# Tuning a minibinder against an aspartyl protease

The starting design was an 81-residue minibinder that laid its β-strands, a helix and several loops against a loop-rich face of an aspartyl protease.

Target: MKQIKSLSDKRLIVECTVNGKPAHFLIDTGASVALIAEDKVKKYGLIKGRRFPGTIVGAGGEMKDVYYCNTFANLEGKDISQFLIADISGVRSSIKRETGLEILGIISLPQMKFVGIQIDANDNLIILE

Starting binder: MRNLKVLGIDKIEPEQNPDGKLYFAYLKDLDTGEYLIGFLRLEDGKFKLVKARPAMKEFAEDVLKSEYNVEVEEVQKLFVN

Modelled complex:
Amino acid sequence: MKQIKSLSDKRLIVECTVNGKPAHFLIDTGASVALIAEDKVKKYGLIKGRRFPGTIVGAGGEMKDVYYCNTFANLEGKDISQFLIADISGVRSSIKRETGLEILGIISLPQMKFVGIQIDANDNLIILE
Amino acid sequence: MRNLKVLGIDKIEPEQNPDGKLYFAYLKDLDTGEYLIGFLRLEDGKFKLVKARPAMKEFAEDVLKSEYNVEVEEVQKLFVN
């Protein structure tokens, strides 16, 4: 069991490693789909997979040009996968205004359940089993 | 040895695959029914497992509904784990 202190008091943000580079991820129990920033593909060496055939609807409307992401994010030795590459510039700007932190992506509730991530809101912790 | 079935293969662009031998793969463990995703490398005419991690069943099934252009039966014949 590992305890990870969130990088922000206002939002649950953790540091992962993506292809050897540190990157911040928002832990978001309200998200049904895991996402990673499309404008960061080259910087982090993200592997674009197949084009996502469905529609993703966010707060700003329908997302277009969505791809499966064939790259892992490593959180304290745990590999997290199954992200979609999409334009999340709106959410990233909002998180930066709120916390001062730039995020690369969003870890969703299904991913949290799949890899065994728990939240201790009182102590601002992410717990890996 | 794990009894793995290759369900699908994705090519990787040269920027992340300079020798062209790395492939992203969708796999199933035929003994446990577990879905896996990861990487295979083509070496000496065989596909060798480099990395495999559990994948959600729904995710693997949804991805495999989309188009792919690699003959998985031939990859399976050349697969060595």

Binder I37 and F39 rested on target F72, and M56 reached toward target P110 and F114. Salt bridges joined binder D10 to target R50, and binder K51 and R53 to target D79. All structures and binding effects here were computed, not measured.

Each step started from the baseline, meaning the best design so far. Residues belong to the binder unless marked as the target's.

## 1. Positions 66 and 67

S66→T and E67→P changed loop residues that only grazed target R50. Owing to these edits, the predicted complex strengthened, and it became the baseline. T66 lay against target R50 and made a backbone hydrogen bond to it, while P67 had no lasting contact. Proline may have stiffened the loop, but neither edit was tested alone.

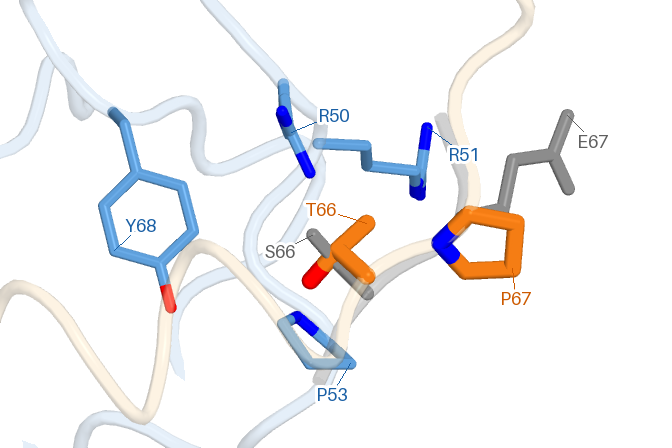
S66→T and E67→P near target R50, with old side chains gray, new ones orange and target residues blue. Dashes in these pictures mark polar contacts in a single prediction; some don't hold up in repeat predictions, and the text doesn't count them.

## 2. Positions 24, 37, 51 and 59

Next came F24→I, I37→P, K51→F and F59→L. F24 had touched target N70, I37 and K51 target F72, and F59 target Y68 and Q82; K51 also paired with target D79.

The change badly hurt predicted binding and was dropped. No reliable bound structure emerged. Proline probably disrupted the strand's hydrogen bonding, though losing the salt bridge or the original aromatic rings could also have mattered.

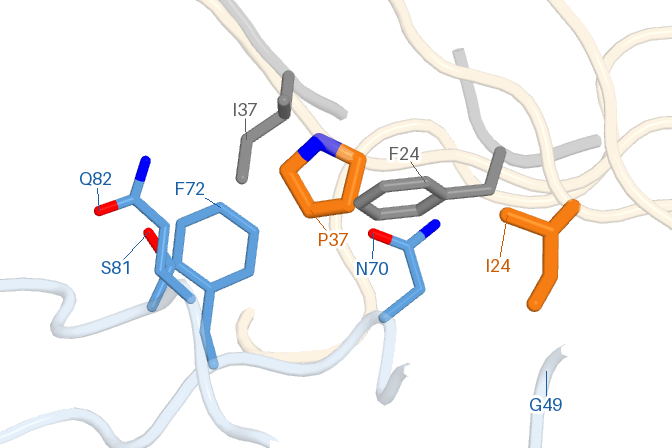
I37→P and F24→I with target N70 and F72.

## 3. Positions 55 and 59

A55→L enlarged a residue that brushed target Q82 and F114, and F59→I removed the ring lying on target Y68 and Q82. These binder edits greatly weakened modelled binding and were discarded. The binder could not be placed reliably; perhaps β-branched isoleucine was a poor substitute for a flat ring on the helix.

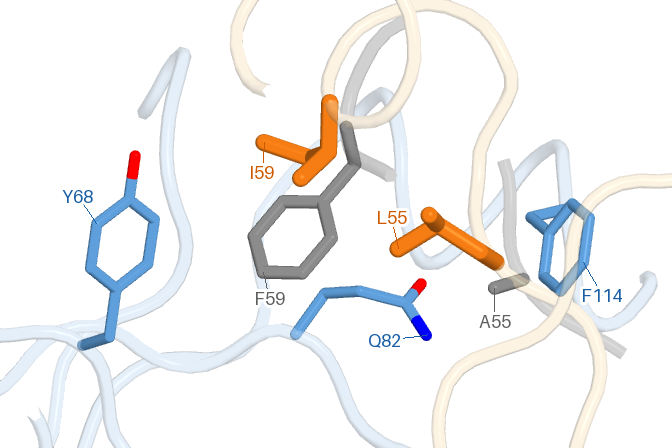
F59→I and A55→L with target Y68, Q82 and F114.

## 4. Positions 66 and 67

T66→S and P67→D revisited the loop, where T66 held target R50 and P67 had no steady partner. With these edits, the predicted complex weakened, so the baseline stayed. S66 hydrogen-bonded to target R50 without packing against it, and D67 found no partner. Threonine's methyl group, proline's rigidity or both had probably been useful.

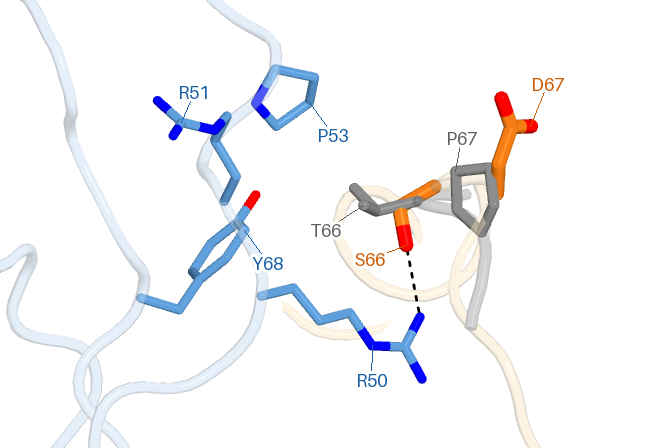
T66→S and P67→D near target R50.

## 5. Positions 12 and 39

I12→L and F39→A altered residues touching target I47, with F39 also reaching target F72. The change hurt computed binding severely and was rejected. No dependable pose remained, most likely because alanine could not fill the ring's space between those hydrophobic side chains.

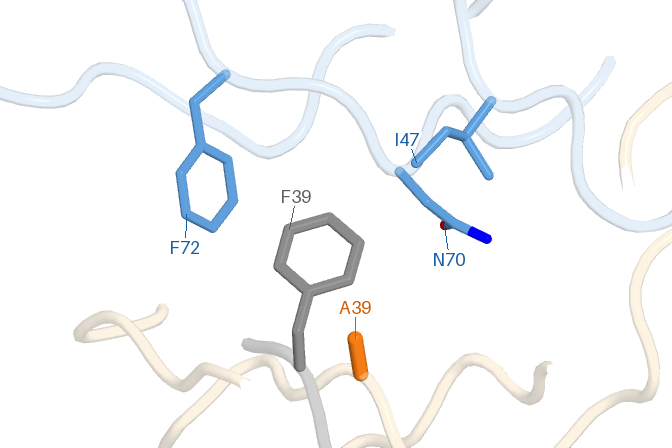
F39→A with target I47 and F72.

## 6. Positions 16 and 39

Q16→N shortened a loop residue lying on target G45 and I47, while F39→Y added a hydroxyl to the ring on target I47 and F72. These conservative binder edits weakened predicted binding and were not kept.

N16 hydrogen-bonded to the backbone of target G45, and Y39 to that of target N70. Both still touched target I47, but Y39 left target F72, suggesting that the new bonds did not repay the lost packing.

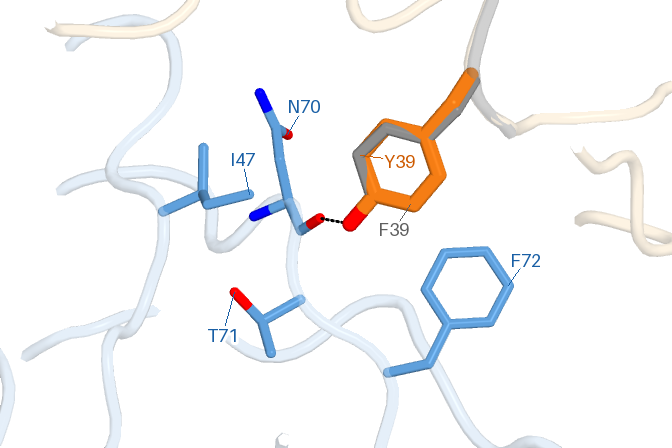
F39→Y with target I47, N70 and F72.

## 7. Positions 56 and 66

M56→T replaced the methionine spanning target Q82, P110 and F114, and T66→K replaced the threonine on target R50. Owing to this pair, the modelled complex weakened sharply, and the baseline stood. No trustworthy pose was found. Threonine plausibly lacked methionine's reach, and lysine may have repelled the target arginine.

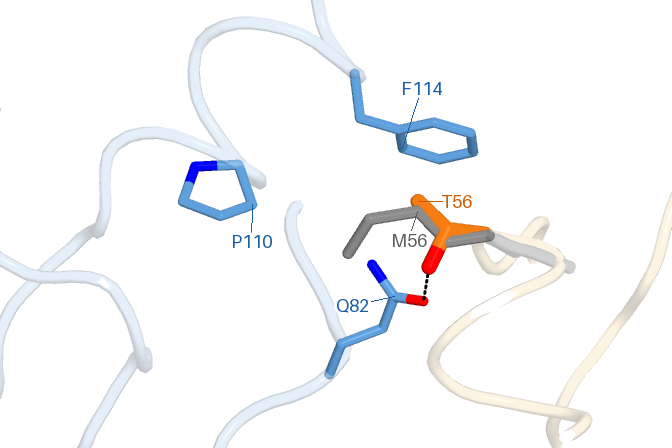
M56→T with target Q82, P110 and F114.

## 8. Positions 53 and 68

R53→V removed a strand arginine that touched target F72 and salt-bridged target D79. Y68→E replaced the binder tyrosine lying on target R50. The change helped predicted binding and was carried forward.

V53 touched target F72 and D79, E68 stayed against target R50, and F24 gained contact with target F72. Valine suits strands and glutamate complements arginine, so either edit could explain the gain.

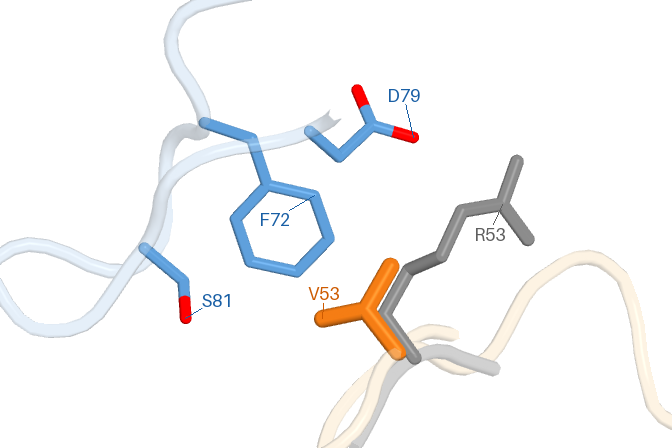
R53→V with target F72 and D79.

## 9. Positions 26, 51, 54 and 56

This step combined Y26→D, K51→Y, P54→L and M56→V. Y26 had skimmed target R50 and N70, K51 had engaged target F72 and D79, and P54 and M56 had shared target F114.

These binder edits greatly weakened computed binding and were dropped. The binder's placement became uncertain. As in step 7, shortening M56 was a suspect, alongside the lost K51 salt bridge.

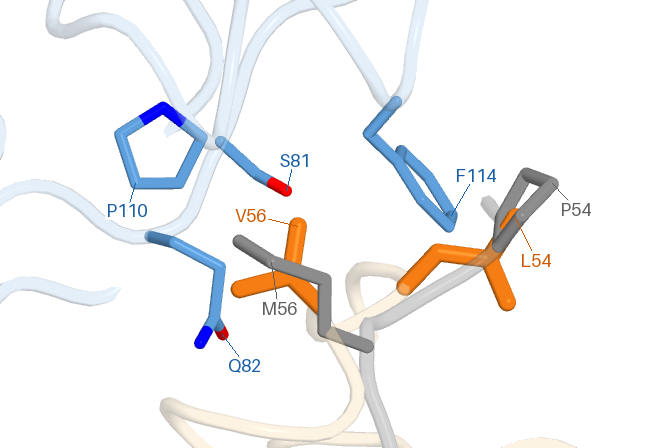
M56→V and P54→L with target Q82, P110 and F114.

## 10. Positions 10, 37, 39 and 62

The edits were D10→L, I37→K, F39→A and D62→N. D10 had bonded to target R50 and N70, I37 and F39 had covered target F72, and D62 had grazed target Y68. Owing to this set, the predicted complex became far weaker, and it was rejected.

The binder shifted: L10 met target Y68 and N70, K37 hydrogen-bonded to target N70 and the target C69 backbone, and N62 reached target F52 and P53. Positions 24, 37 and 39 all left target F72, which, with the lost salt bridge, probably outweighed the gains.

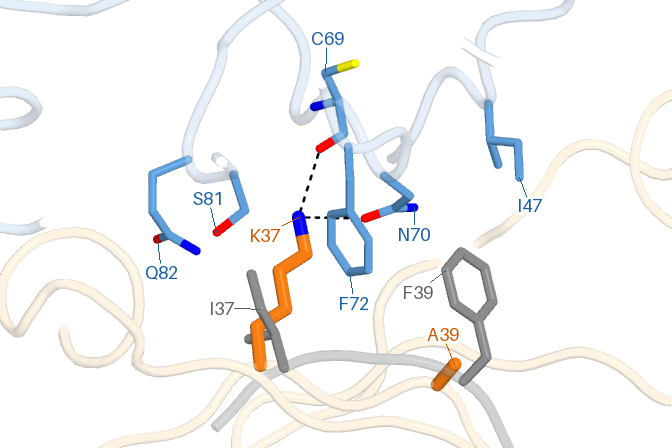
I37→K and F39→A with target C69, N70 and F72.

## 11. Positions 54 and 59

P54→W enlarged the residue on target F114, and F59→T shrank the one on target Y68 and Q82. The change hurt modelled binding heavily and was discarded. No convincing pose emerged, as with the earlier F59 replacements. That pointed to the ring's importance, although tryptophan could also have crowded the interface.

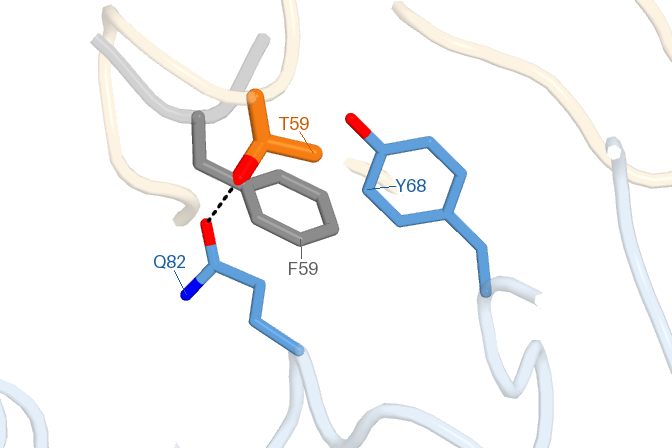
F59→T with target Y68 and Q82.

## 12. Positions 24, 37, 39 and 63

F24→Q, I37→V and F39→N changed the cluster on target F72, while V63→W enlarged a helix residue contacting target R50 and Y68. These binder edits weakened predicted binding and were not kept.

Q24 and N39 hydrogen-bonded to target N70 but left target F72, which V37 still touched. W63 covered target R50 and Y68, while T66 and E68 lost contacts with target R50. New hydrogen bonds apparently could not replace the aromatic packing.

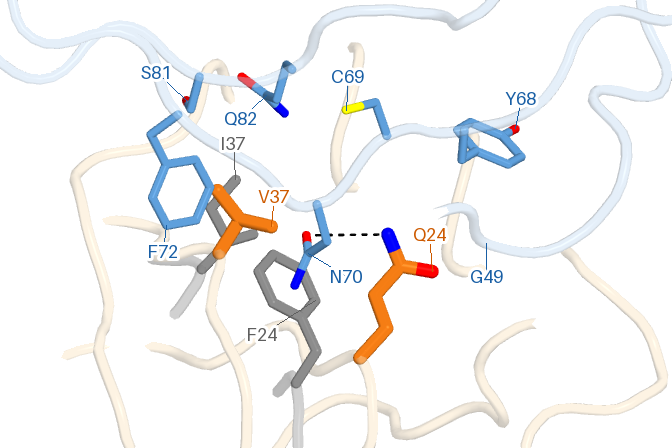
F24→Q and I37→V with target N70 and F72.

## 13. Positions 16 and 37

Q16→N shortened the residue on target G45 and I47, and I37→L reshaped the one on target F72. With these edits, the computed complex weakened greatly, so the baseline stayed. N16 bonded to the target G45 backbone but lost target I47, while L37 touched target F72 and Q82. These modest differences did not explain so large a drop.

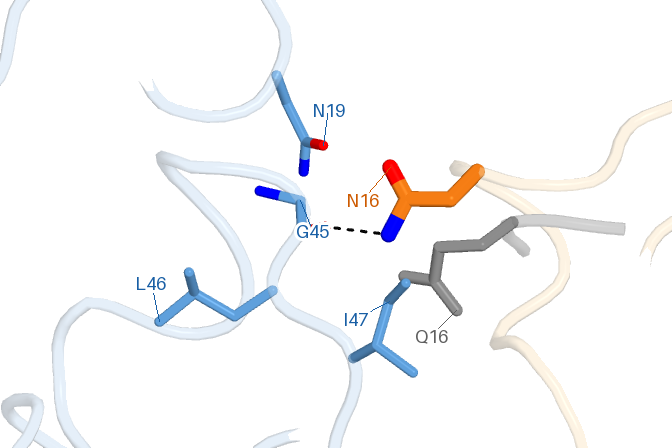
Q16→N with target G45 and I47.

## 14. Positions 16, 23, 37 and 80

Q16→H and I37→H replaced the same residues on target G45, I47 and F72, accompanied by Y23→L and V80→E at positions without steady target contact. The change helped predicted binding and became the baseline.

H16 kept its packing and hydrogen-bonded to the target L46 backbone. H37 kept target F72 and added packing and a hydrogen bond with target S81, though I12 left target I47. Histidine's flat, polar ring may have suited both sites, but no edit was isolated.

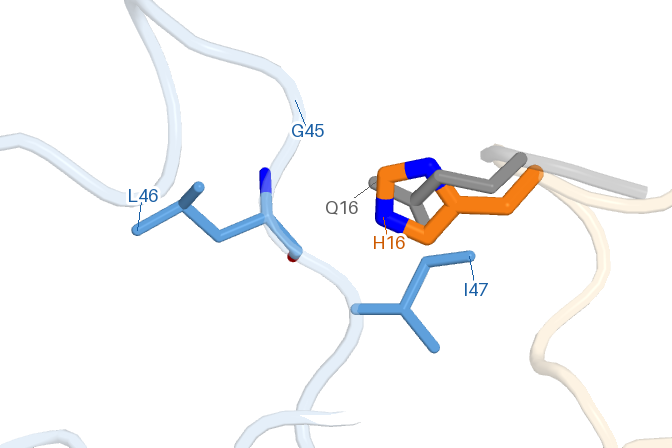
Q16→H with target G45, L46 and I47.

## 15. Positions 10 and 55

D10→R reversed the charge of the residue bonded to target R50 and N70, and A55→M extended one brushing target Q82 and F114. These binder edits weakened modelled binding and were dropped.

M55 settled on target Q82, but R10 put positive charge beside target R50. V63 lost that arginine, and F39 lost target F72. Repulsion was the likeliest cause.

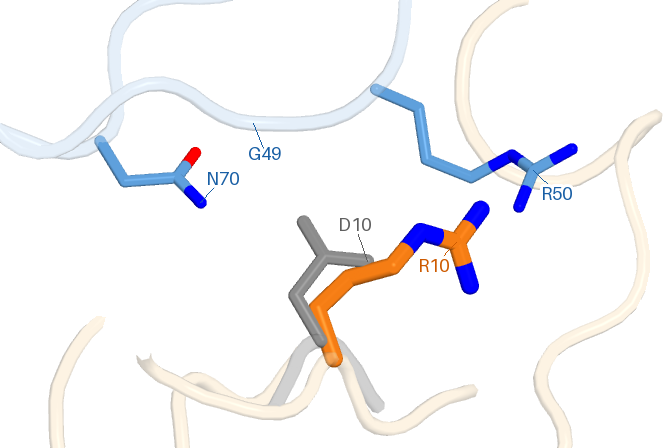
D10→R with target R50 and N70.

## 16. Positions 9, 16, 50 and 68

This step made I9→V, H16→Q, V50→K and E68→F. I9 had grazed target R50, H16 had held target G45 through I47, V50 had no steady partner, and E68 by now salt-bridged target R50. Owing to these edits, the predicted complex weakened sharply, and it was rejected.

Q16 kept the target L46 bond, but F68 touched target R50 without a salt bridge. D10 lost target N70, and H37 lost target F72 and its hydrogen bond to target S81. These scattered losses probably added up.

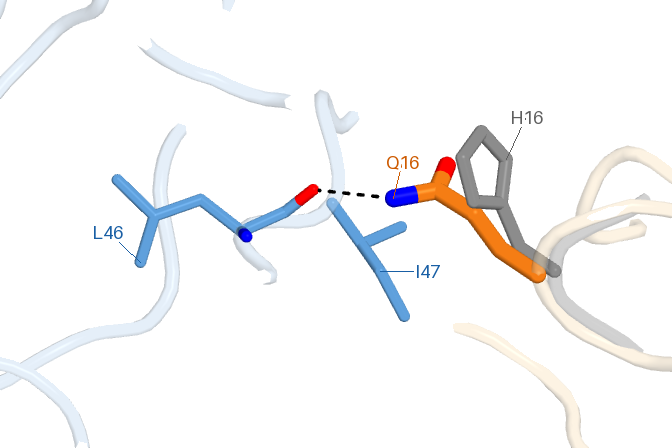
H16→Q with target L46 and I47, the old binder laid onto the new pose.

## 17. Positions 13, 16, 68 and 70

H16→Q and E68→F again replaced the partners of target G45 through I47 and target R50, now with E13→D and V70→E at positions lacking steady contact. The change hurt computed binding and was discarded.

Q16 touched only target I47, F68 offered no salt bridge, and H37 left target F72 and S81. The resemblance to step 16 suggested that H16, E68 or both helped seat the binder.

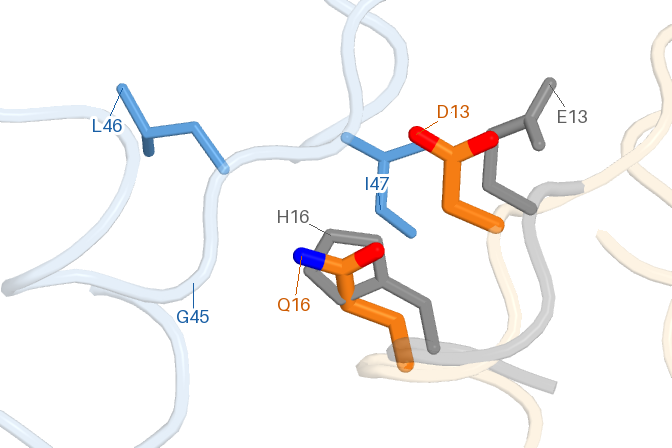
H16→Q and E13→D with target G45, L46 and I47.

## What this target wants

The best design came from step 14, with a confidently modelled interface and far better predicted binding than the start. It carried Q16→H, Y23→L, I37→H, R53→V, S66→T, E67→P, Y68→E and V80→E.

Final binder: MRNLKVLGIDKIEPEHNPDGKLLFAYLKDLDTGEYLHGFLRLEDGKFKLVKAVPAMKEFAEDVLKTPENVEVEEVQKLFEN

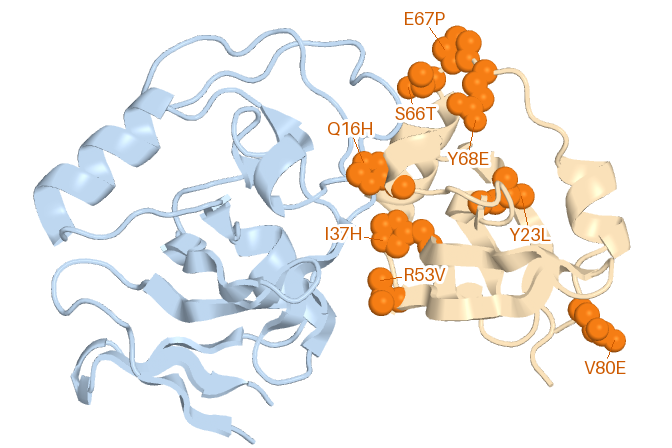
The final complex, with the target pale blue, the binder pale orange and side chains differing from the start as orange spheres.

The predictions favored covering target F72 with aromatic F24 and F39 and compact V53, along with histidines at 16 and 37 that both packed and hydrogen-bonded. Nearby, they favored P54 and a long, nonpolar M56 on target F114, and the F59 ring on target Y68 and Q82. Target R50 was best served by acidic D10 and E68, plus backbone hydrogen bonds from V63 and T66. K51 supplied the positive partner for target D79.

They disfavored designs that put positive charge near target R50, shortened M56, replaced F59, used asparagine at 16, or traded packing on target F72 for polar contacts. Because edits always came in groups, these single-position preferences remain inferences.